The target is a redoxin domain-containing protein from an Actinomycetes bacterium, and the sequence shown may be a single domain of it. Its binding site is made largely of loops, bordered by helices and strands.

Target sequence: MKRVLIVAVFATLALTSCGRDPVGTRVSQTVGVTQFSTFDRVTAPNISGTTLDGAPLALQSMRGSVVVLNSWASWCLPCNDEAAALVAASKKFAGKGVEFVGLDVSDQNSSAQDFVDTYKIPYPSIVDRSGKILNSLPGVPPEALPSTLIIDRDGNIAVRIVGAVKEPKFSELISEVLAE

Starting binder, a helical minibinder of 94 residues: DKKDILQFLEYLFQGAAAKDEAMEQFNYILEKLKDEDYIKKFGKKYGISFIASSIMFFRSNGLELSPEILKVFERVMKYLTKKQRDEALDKLSQ

The two are predicted to dock like this:
């Protein structure tokens, strides 16, 4: 029993994926990726604004869909590195109850539009020139670009990704939330 | 080089827990930017990312950009595009 306990303790320490977070109970954590229990997820703040194209957008209007909110800037090096993966995932889940929305943080609109054009980003981005919306996102550091939230159909934060998204894990996470 | 900036950004992703490491990596890059060959290579490819991320880091932590840092940023800006320089200057004026 004592020898088995020592082995179990080492295995438990190596697999500690559960814990408390201001966004809820963590059920999995790897570098930059946190998944939250369905029972105590934090509601995403009310996010609304004007898109780069000048249209109004409110995430609250997307209740019933899984929302992938990606915070980015044109000057952000790892935002450039992840852009193709985000575009591919947005196409993979198109029409399947998943909505992709960008948050363009601390950026000049013309530079942001050049970024959108370069990567052929097919989804809208809300302008967050001051970074105020980014700073309202619970559990996301204020200087963390890129970051991605996967928001469940009820508007609660299911997954927090700080840093670039990585496939195949990113698409797997979307599918898991979608299947809930 | 790309590795240097990515290490700085990795510490920023960790937030307050890695604030000292982020500052140390910032100062490491700043020291390398005294070399004109390094500025030319680094500034063209990574200059805007470094300047913009550094400004956000300093302001998020209530830190001031010293005149010495601003002089290095000015030298790096010589290798930026006009749009990138306009972005850097806009952030500095905020």
């Amino acid at each position: 029993m004592k020898r088995v306990l020592i082995v179990a303790v080492f295995a438990t320490l190596a697999l500690t994926s559960c814990g408390r977070d201001p966004v809820g109970t963590r059920v999995s954590q790897t570098v930059g990726v946190t998944q939250f229990s369905t029972f105590d997820r934090v509601t995403a703040p009310n996010i609304s604004g004007t898109t780069l194209d000048g249209a109004p957008l409110a995430l609250q209007s997307m209740r019933g869909s899984v929302v992938v909110l990606n915070s980015w800037a044109s000057w952000c090096l790892p935002c450039n590195d992840e852009a193709a993966a985000l575009v591919a995932a947005s196409k993979k889940f198109a029409g399947k109850g998943v909505e992709f929305v960008g948050l363009d943080v601390s950026d000049q609109n013309s530079s942001a539009q050049d970024f959108v054009d370069t990567y052929k980003i097919p989804y809208p981005s809300i302008v967050d020139r001051s970074g105020k919306i980014l700073n309202s996102l619970p559990g996301v550091p204020p200087e963390a670009l890129p970051s991605t939230l996967i928001i469940d159909r009820d508007g609660n934060i299911a997954v927090r990704i700080v840093g670039a998204v990585k496939e195949p894990k990113f698409s797997e996470l979307i599918s898991e939330v979608l299947a809930e | 080089d790309k590795k240097d900036i990515l290490q700085f950004l990795e510490y920023l992703f960790q937030g307050a827990a890695a604030k000292d490491e982020a500052m140390e990596q910032f100062n490491y890059i700043l020291e390398k930017l005294k070399d004109e060959d390094y500025i030319k290579k680094f500034g063209k490819k990574y200059g805007i990312s470094f300047i913009a991320s550094s400004i956000m880091f300093f302001r998020s932590n209530g830190l001031e950009l010293s005149p010495e840092i601003l002089k290095v940023f000015e030298r790096v800006m010589k290798y930026l595009t006009k749009k990138q320089r306009d972005e850097a200057l806009d952030k500095l004026s905020q």

On the target, W75, L77 and P78 form a nonpolar stretch with D81 beside it. Further surface comes from the loop running from P141 to P146, from V162 and G163, and from a polar region that includes S106, D107, Q108, D114 and R129. The binder meets this site with helices 1, 3 and 5. All structures and binding outcomes described here come from computation, and none has been measured. Each mutant of the binder is built on the best design so far, the incumbent, and compared with it.

The first mutant, Y46H, changes a tyrosine in binder helix 3 that rests against target L77. The result is a large predicted loss, and the starting design remains the incumbent. The mutant cannot be placed reliably on the target, so its contacts are unknown. The smaller, more polar histidine may be a poor cover for the leucine.

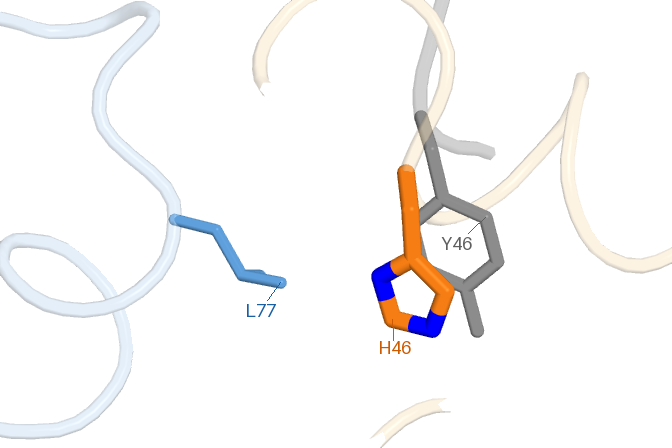
Y46H beside target L77, with the old side chain in gray, the new one in orange and the target in blue. These views use one predicted model apiece and draw its polar contacts as dashes; the text follows the consensus of the predictions, so the two can differ.

L6Y changes a leucine in binder helix 1 that also lies against target L77. Predicted affinity increases greatly, and the mutant becomes the incumbent. Tyrosine keeps the L77 contact and adds a hydrogen bond to target D81, while binder I5 and F13 come to rest on target L77 and P78, respectively. The likely advantage is that one side chain serves two neighbours, offering a ring to the leucine and a hydroxyl to the carboxylate.

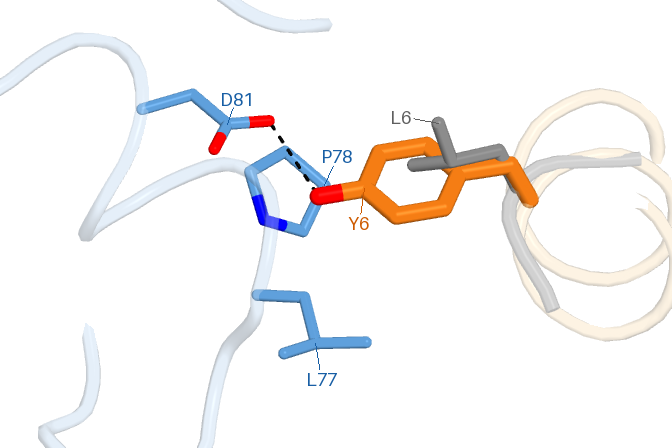
L6Y with target L77, P78 and D81.

I5T replaces the adjacent binder isoleucine, which now touches target L77. The mutant ranks far worse and is set aside. Threonine only grazes L77, and binder S49 loses its hydrogen bond to the backbone of target W75. Binder M56 and E87 also part from target L145 and D107. A shorter, more polar side chain probably covers the leucine too thinly to keep the binder well seated.

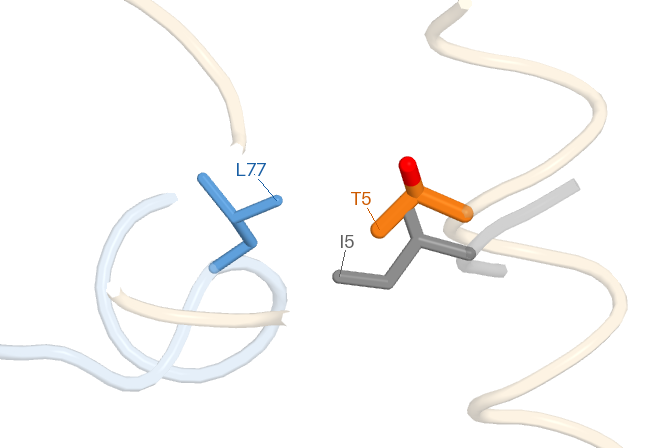
I5T next to target L77.

In binder helix 5, K91R changes a lysine that lies along target W75 and S106 and hydrogen bonds to the S106 backbone. The modelled interface deteriorates sharply, so lysine stays. Arginine retains the backbone bond and the W75 contact, but no longer packs against S106. Binder Y6 gains target P78, while binder L12, F13 and I48 lose target E143, P78 and W75, respectively. The charge is unchanged, which suggests that the bulkier guanidinium group is accommodated at the expense of packing elsewhere.

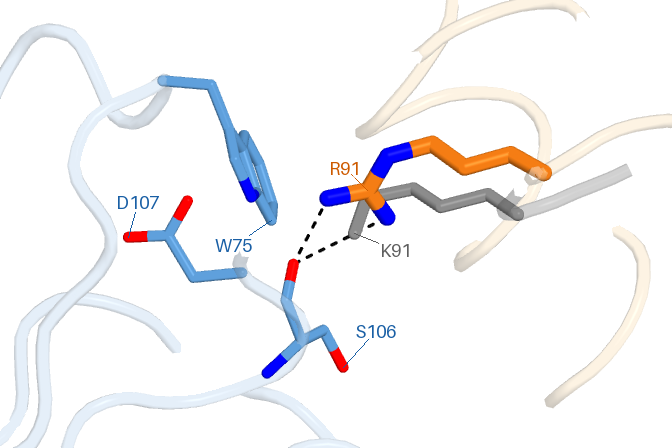
K91R with target W75, S106 and D107.

F13Q changes a phenylalanine in binder helix 1 that spreads across target P78, A144, L145, P146, V162 and G163. This brings a predicted gain and is carried forward. Glutamine keeps contact with V162 and G163 and hydrogen bonds to the backbone of L145, and binder L9 now reaches target L77. Although this patch has nonpolar side chains, its backbone appears to reward a polar partner enough to offset the lost packing.

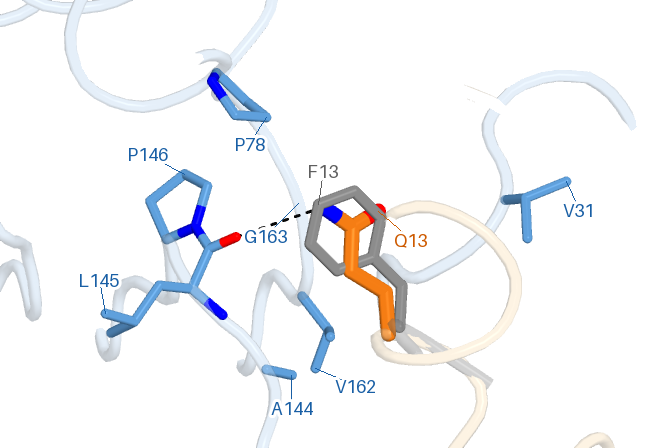
F13Q among target V31, P78, A144, L145, P146, V162 and G163.

S60W puts tryptophan in place of a serine in binder helix 3 that touches target P142. Predicted affinity is essentially unchanged, and the incumbent stands. The indole keeps P142 and extends to target N135. The extra contact may simply be too peripheral to count.

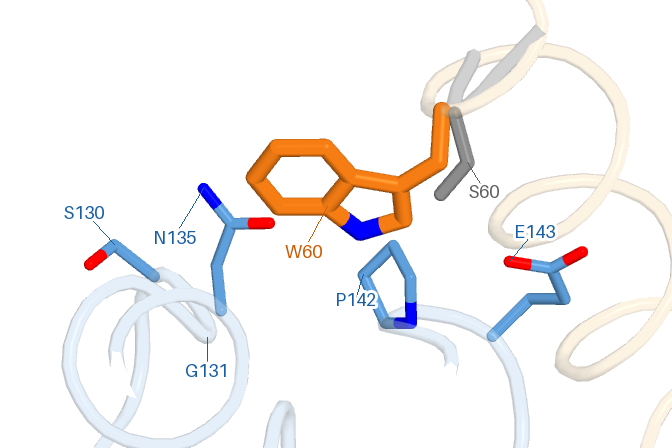
S60W with target S130, G131, N135, P142 and E143.

F57L, in the same helix, changes a phenylalanine that only brushes target E143. The mutant ranks worse and is dropped. Leucine makes equally faint contact with E143, so the interface offers no explanation. The ring might instead support the binder's own fold.

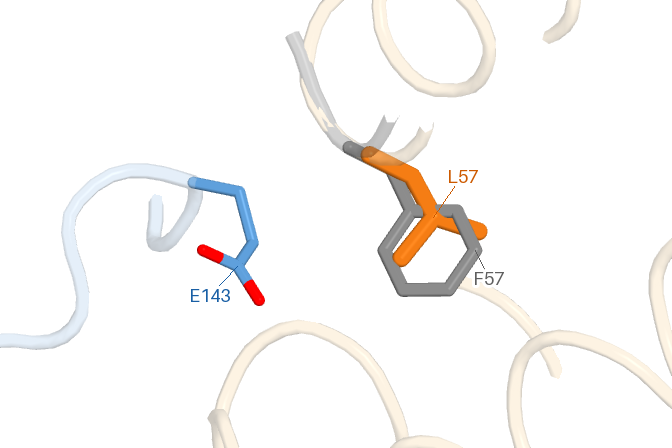
F57L near target E143.

I5V/L80F shortens the binder isoleucine that sits on target L77 and enlarges a binder loop leucine that has no lasting contact with the target. A large predicted loss follows, and neither change is kept. Valine scarcely reaches L77, and the new phenylalanine finds no steady partner on the target. Binder L9 also leaves L77 and binder K91 loses a hydrogen bond to target S106, although binder Y6 gains target P78. The changes cannot be separated, but the resemblance to I5T suggests that position 5 needs the reach of isoleucine.

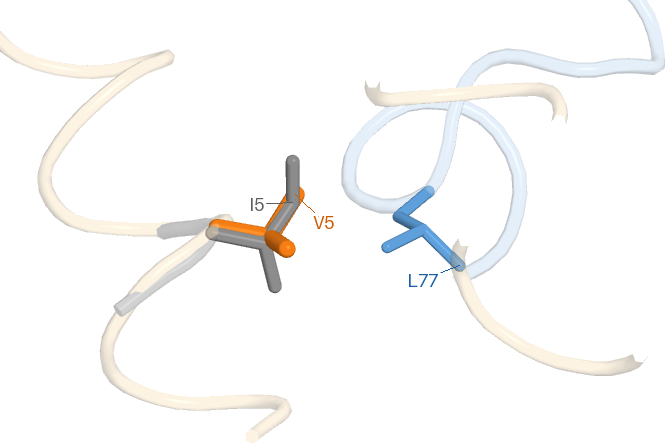
I5V beside target L77.

Y6F/G15E removes the hydroxyl from the binder tyrosine that touches target L77 and hydrogen bonds to D81. It also replaces a binder loop glycine that lightly skims target P141 and E143. Predicted affinity decreases steeply, and the incumbent is retained. Phenylalanine still touches L77 and D81 but cannot make the hydrogen bond, while the glutamate forms no stable target contact. Binder L12 and Q13 lose target E143 and V162, and binder K91 loses a hydrogen bond to target S106. The missing hydroxyl is a plausible cause, but so is replacing a flexible glycine with an acid near target E143.

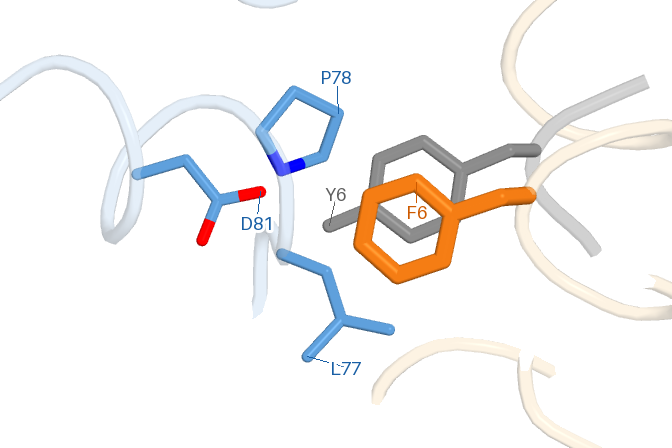
Y6F with target L77, P78 and D81.

D90Y changes an aspartate in binder helix 5 that forms a salt bridge with target R129. The mutant ranks about level with the incumbent and is not adopted. Tyrosine lies against the arginine, binder E87 gains a hydrogen bond to target Q108, and binder S60 slips off target P142. Aromatic rings often pair well with arginine, so one useful interaction may have been traded for another.

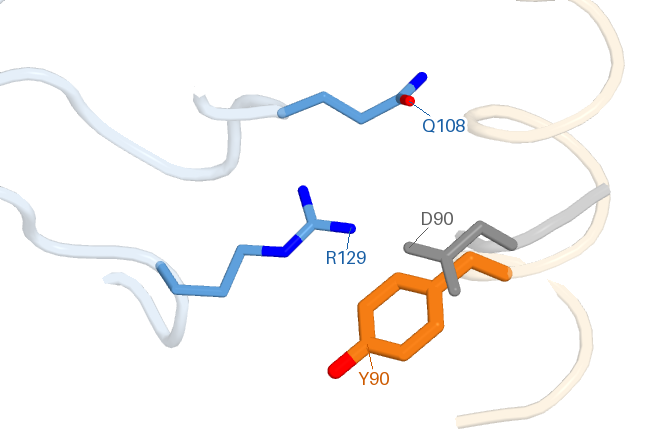
D90Y with target Q108 and R129.

Q13H replaces the binder glutamine that bonds to the backbone of target L145 and touches V162 and G163. The predicted effect is neutral, and glutamine stays. Histidine reproduces those contacts and adds target A144. This fits the idea that either polar side chain can satisfy the backbone here.

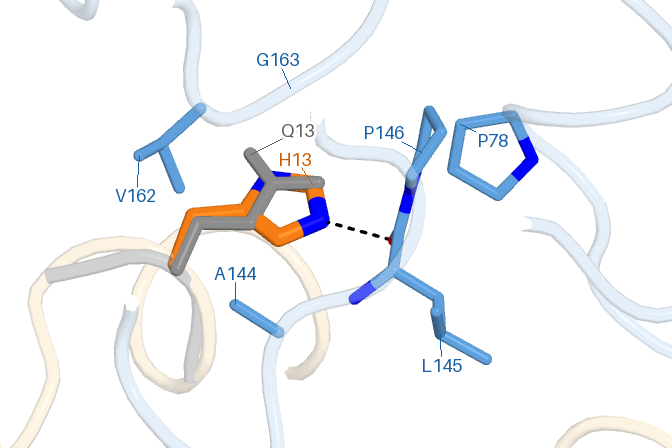
Q13H among target P78, A144, L145, P146, V162 and G163.

A52M/E87N alters two binder helices. The alanine in helix 3 touches target W75, while the glutamate in helix 5 rests on target Q108, close to the negative charge of target D107. The modelled interface improves, and this mutant becomes the incumbent. Methionine lies against W75, and asparagine touches both D107 and Q108, hydrogen bonding to the former and to the backbone of the latter. Binder K91 gains packing against target S106 but gives up W75 and its bond to the S106 backbone. Relief of charge repulsion and fuller cover of the tryptophan are both reasonable explanations, though neither change is tested alone.

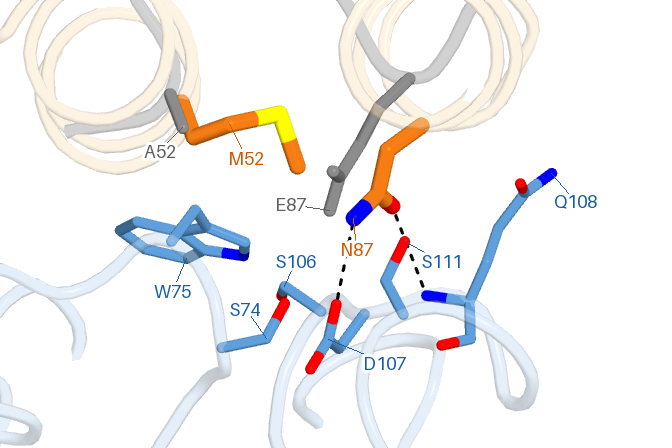
A52M/E87N with target S74, W75, S106, D107, Q108 and S111.

M56N changes a methionine in binder helix 3 that spans target W75 and E143. The change is expected to hurt and is not kept. Asparagine makes only glancing contact with target W75, S106 and E143, though the backbone of binder D86 gains a hydrogen bond to target Q108. The short amide probably leaves unfilled the space that methionine occupies.

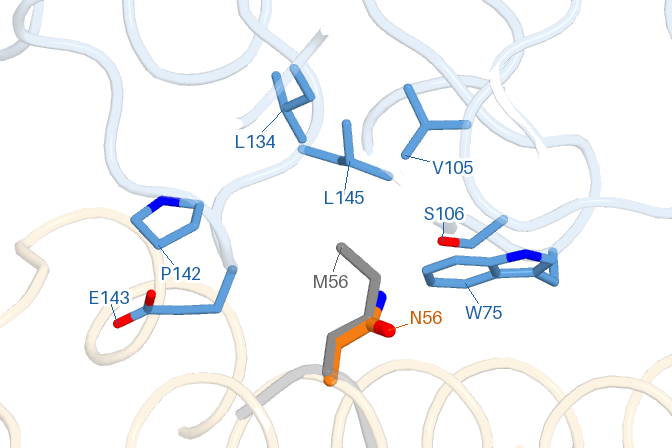
M56N with target W75, V105, S106, L134, P142, E143 and L145.

Q13I/S53Y replaces the binder glutamine, which in this incumbent rests on target V162 and G163, and a helix 3 serine that hardly meets target W75. The pair ranks worse, leaving the incumbent in place. Isoleucine keeps only V162, and binder L9 loses target L77. Tyrosine reaches target W75, C76 and L145 and hydrogen bonds to the L145 backbone. The branched, nonpolar isoleucine may suit its patch poorly, or the tyrosine may crowd the interface despite its added contacts.

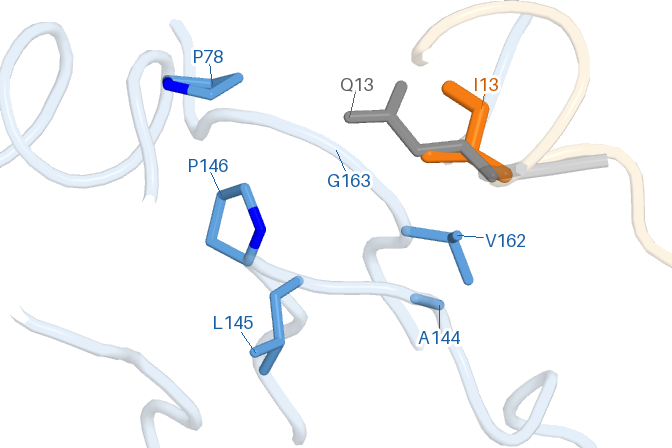
Q13I among target P78, A144, L145, P146, V162 and G163.

L12F enlarges a leucine in binder helix 1 that leans on target E143. Predicted affinity decreases, so leucine is retained. Phenylalanine still touches E143, but binder Q13 comes away from target V162 and G163, and binder S60 shifts from target P142 to E143. The ring seems to displace its neighbours without finding a new partner of its own.

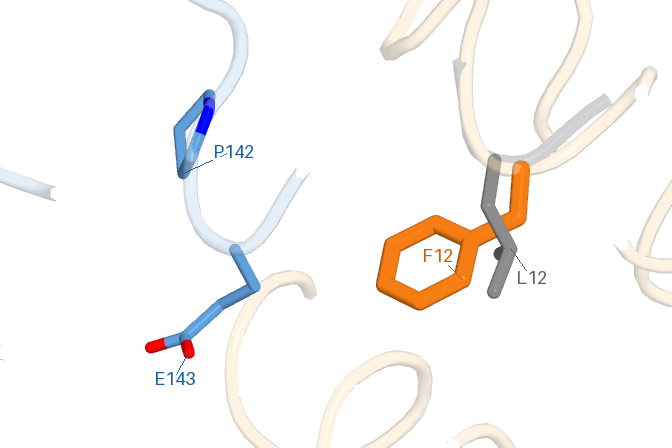
L12F beside target P142 and E143.

M56F/K83L changes the binder methionine lying on target W75 and E143, together with a helix 5 lysine that forms a salt bridge with target D114. The outcome is a large predicted loss, and both changes are discarded. Phenylalanine keeps the methionine's partners and adds target L145, while leucine touches target S110, S111 and D114 with no charge to pair. Binder Q13, S60 and K91 lose their packing against target G163, P142 and S106, respectively. The lost salt bridge, the rigid ring or both could be responsible.

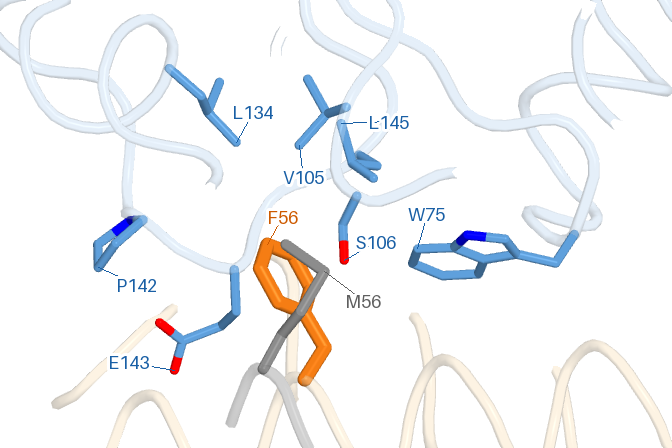
M56F with target W75, V105, S106, L134, P142, E143 and L145.

The best design of the series is L6Y/F13Q/A52M/E87N. It ranks far better than the start, and its interface is predicted with confidence.

Final binder sequence: DKKDIYQFLEYLQQGAAAKDEAMEQFNYILEKLKDEDYIKKFGKKYGISFIMSSIMFFRSNGLELSPEILKVFERVMKYLTKKQRDNALDKLSQ

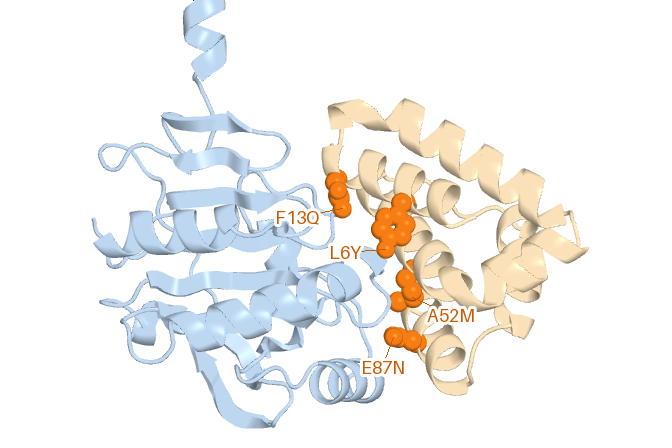
The final complex, with the target in pale blue, the binder in pale orange and the side chains that differ from the start as orange spheres.

The predictions favor a binder that encloses target L77 and W75 in well-fitted, mostly nonpolar side chains. Binder I5, Y6, L9 and Y46 surround the leucine, binder I48, M52 and M56 cover the tryptophan, and binder S49 hydrogen bonds to the tryptophan's backbone. Tyrosine is favored at binder position 6, where it also reaches target D81. Binder position 13 does best with glutamine or histidine against target V162 and G163, although the bond to the target L145 backbone is not among the final design's contacts. Along helix 5, the favored design matches polar groups, pairing binder K83 with target D114, a neutral N87 with target D107 and Q108, D90 with target R129, and K91 with target S106.

Tryptophan at binder position 60 and tyrosine at 90 are tolerated without predicted benefit. The predictions disfavor shorter or more polar replacements at binder positions 5, 46 and 56, as well as the seemingly conservative L12F, F57L and K91R. On this target, added bulk and added contacts do not reliably bring a predicted gain, and the preferred side chains are those that meet their own partners while leaving the surrounding packing largely intact.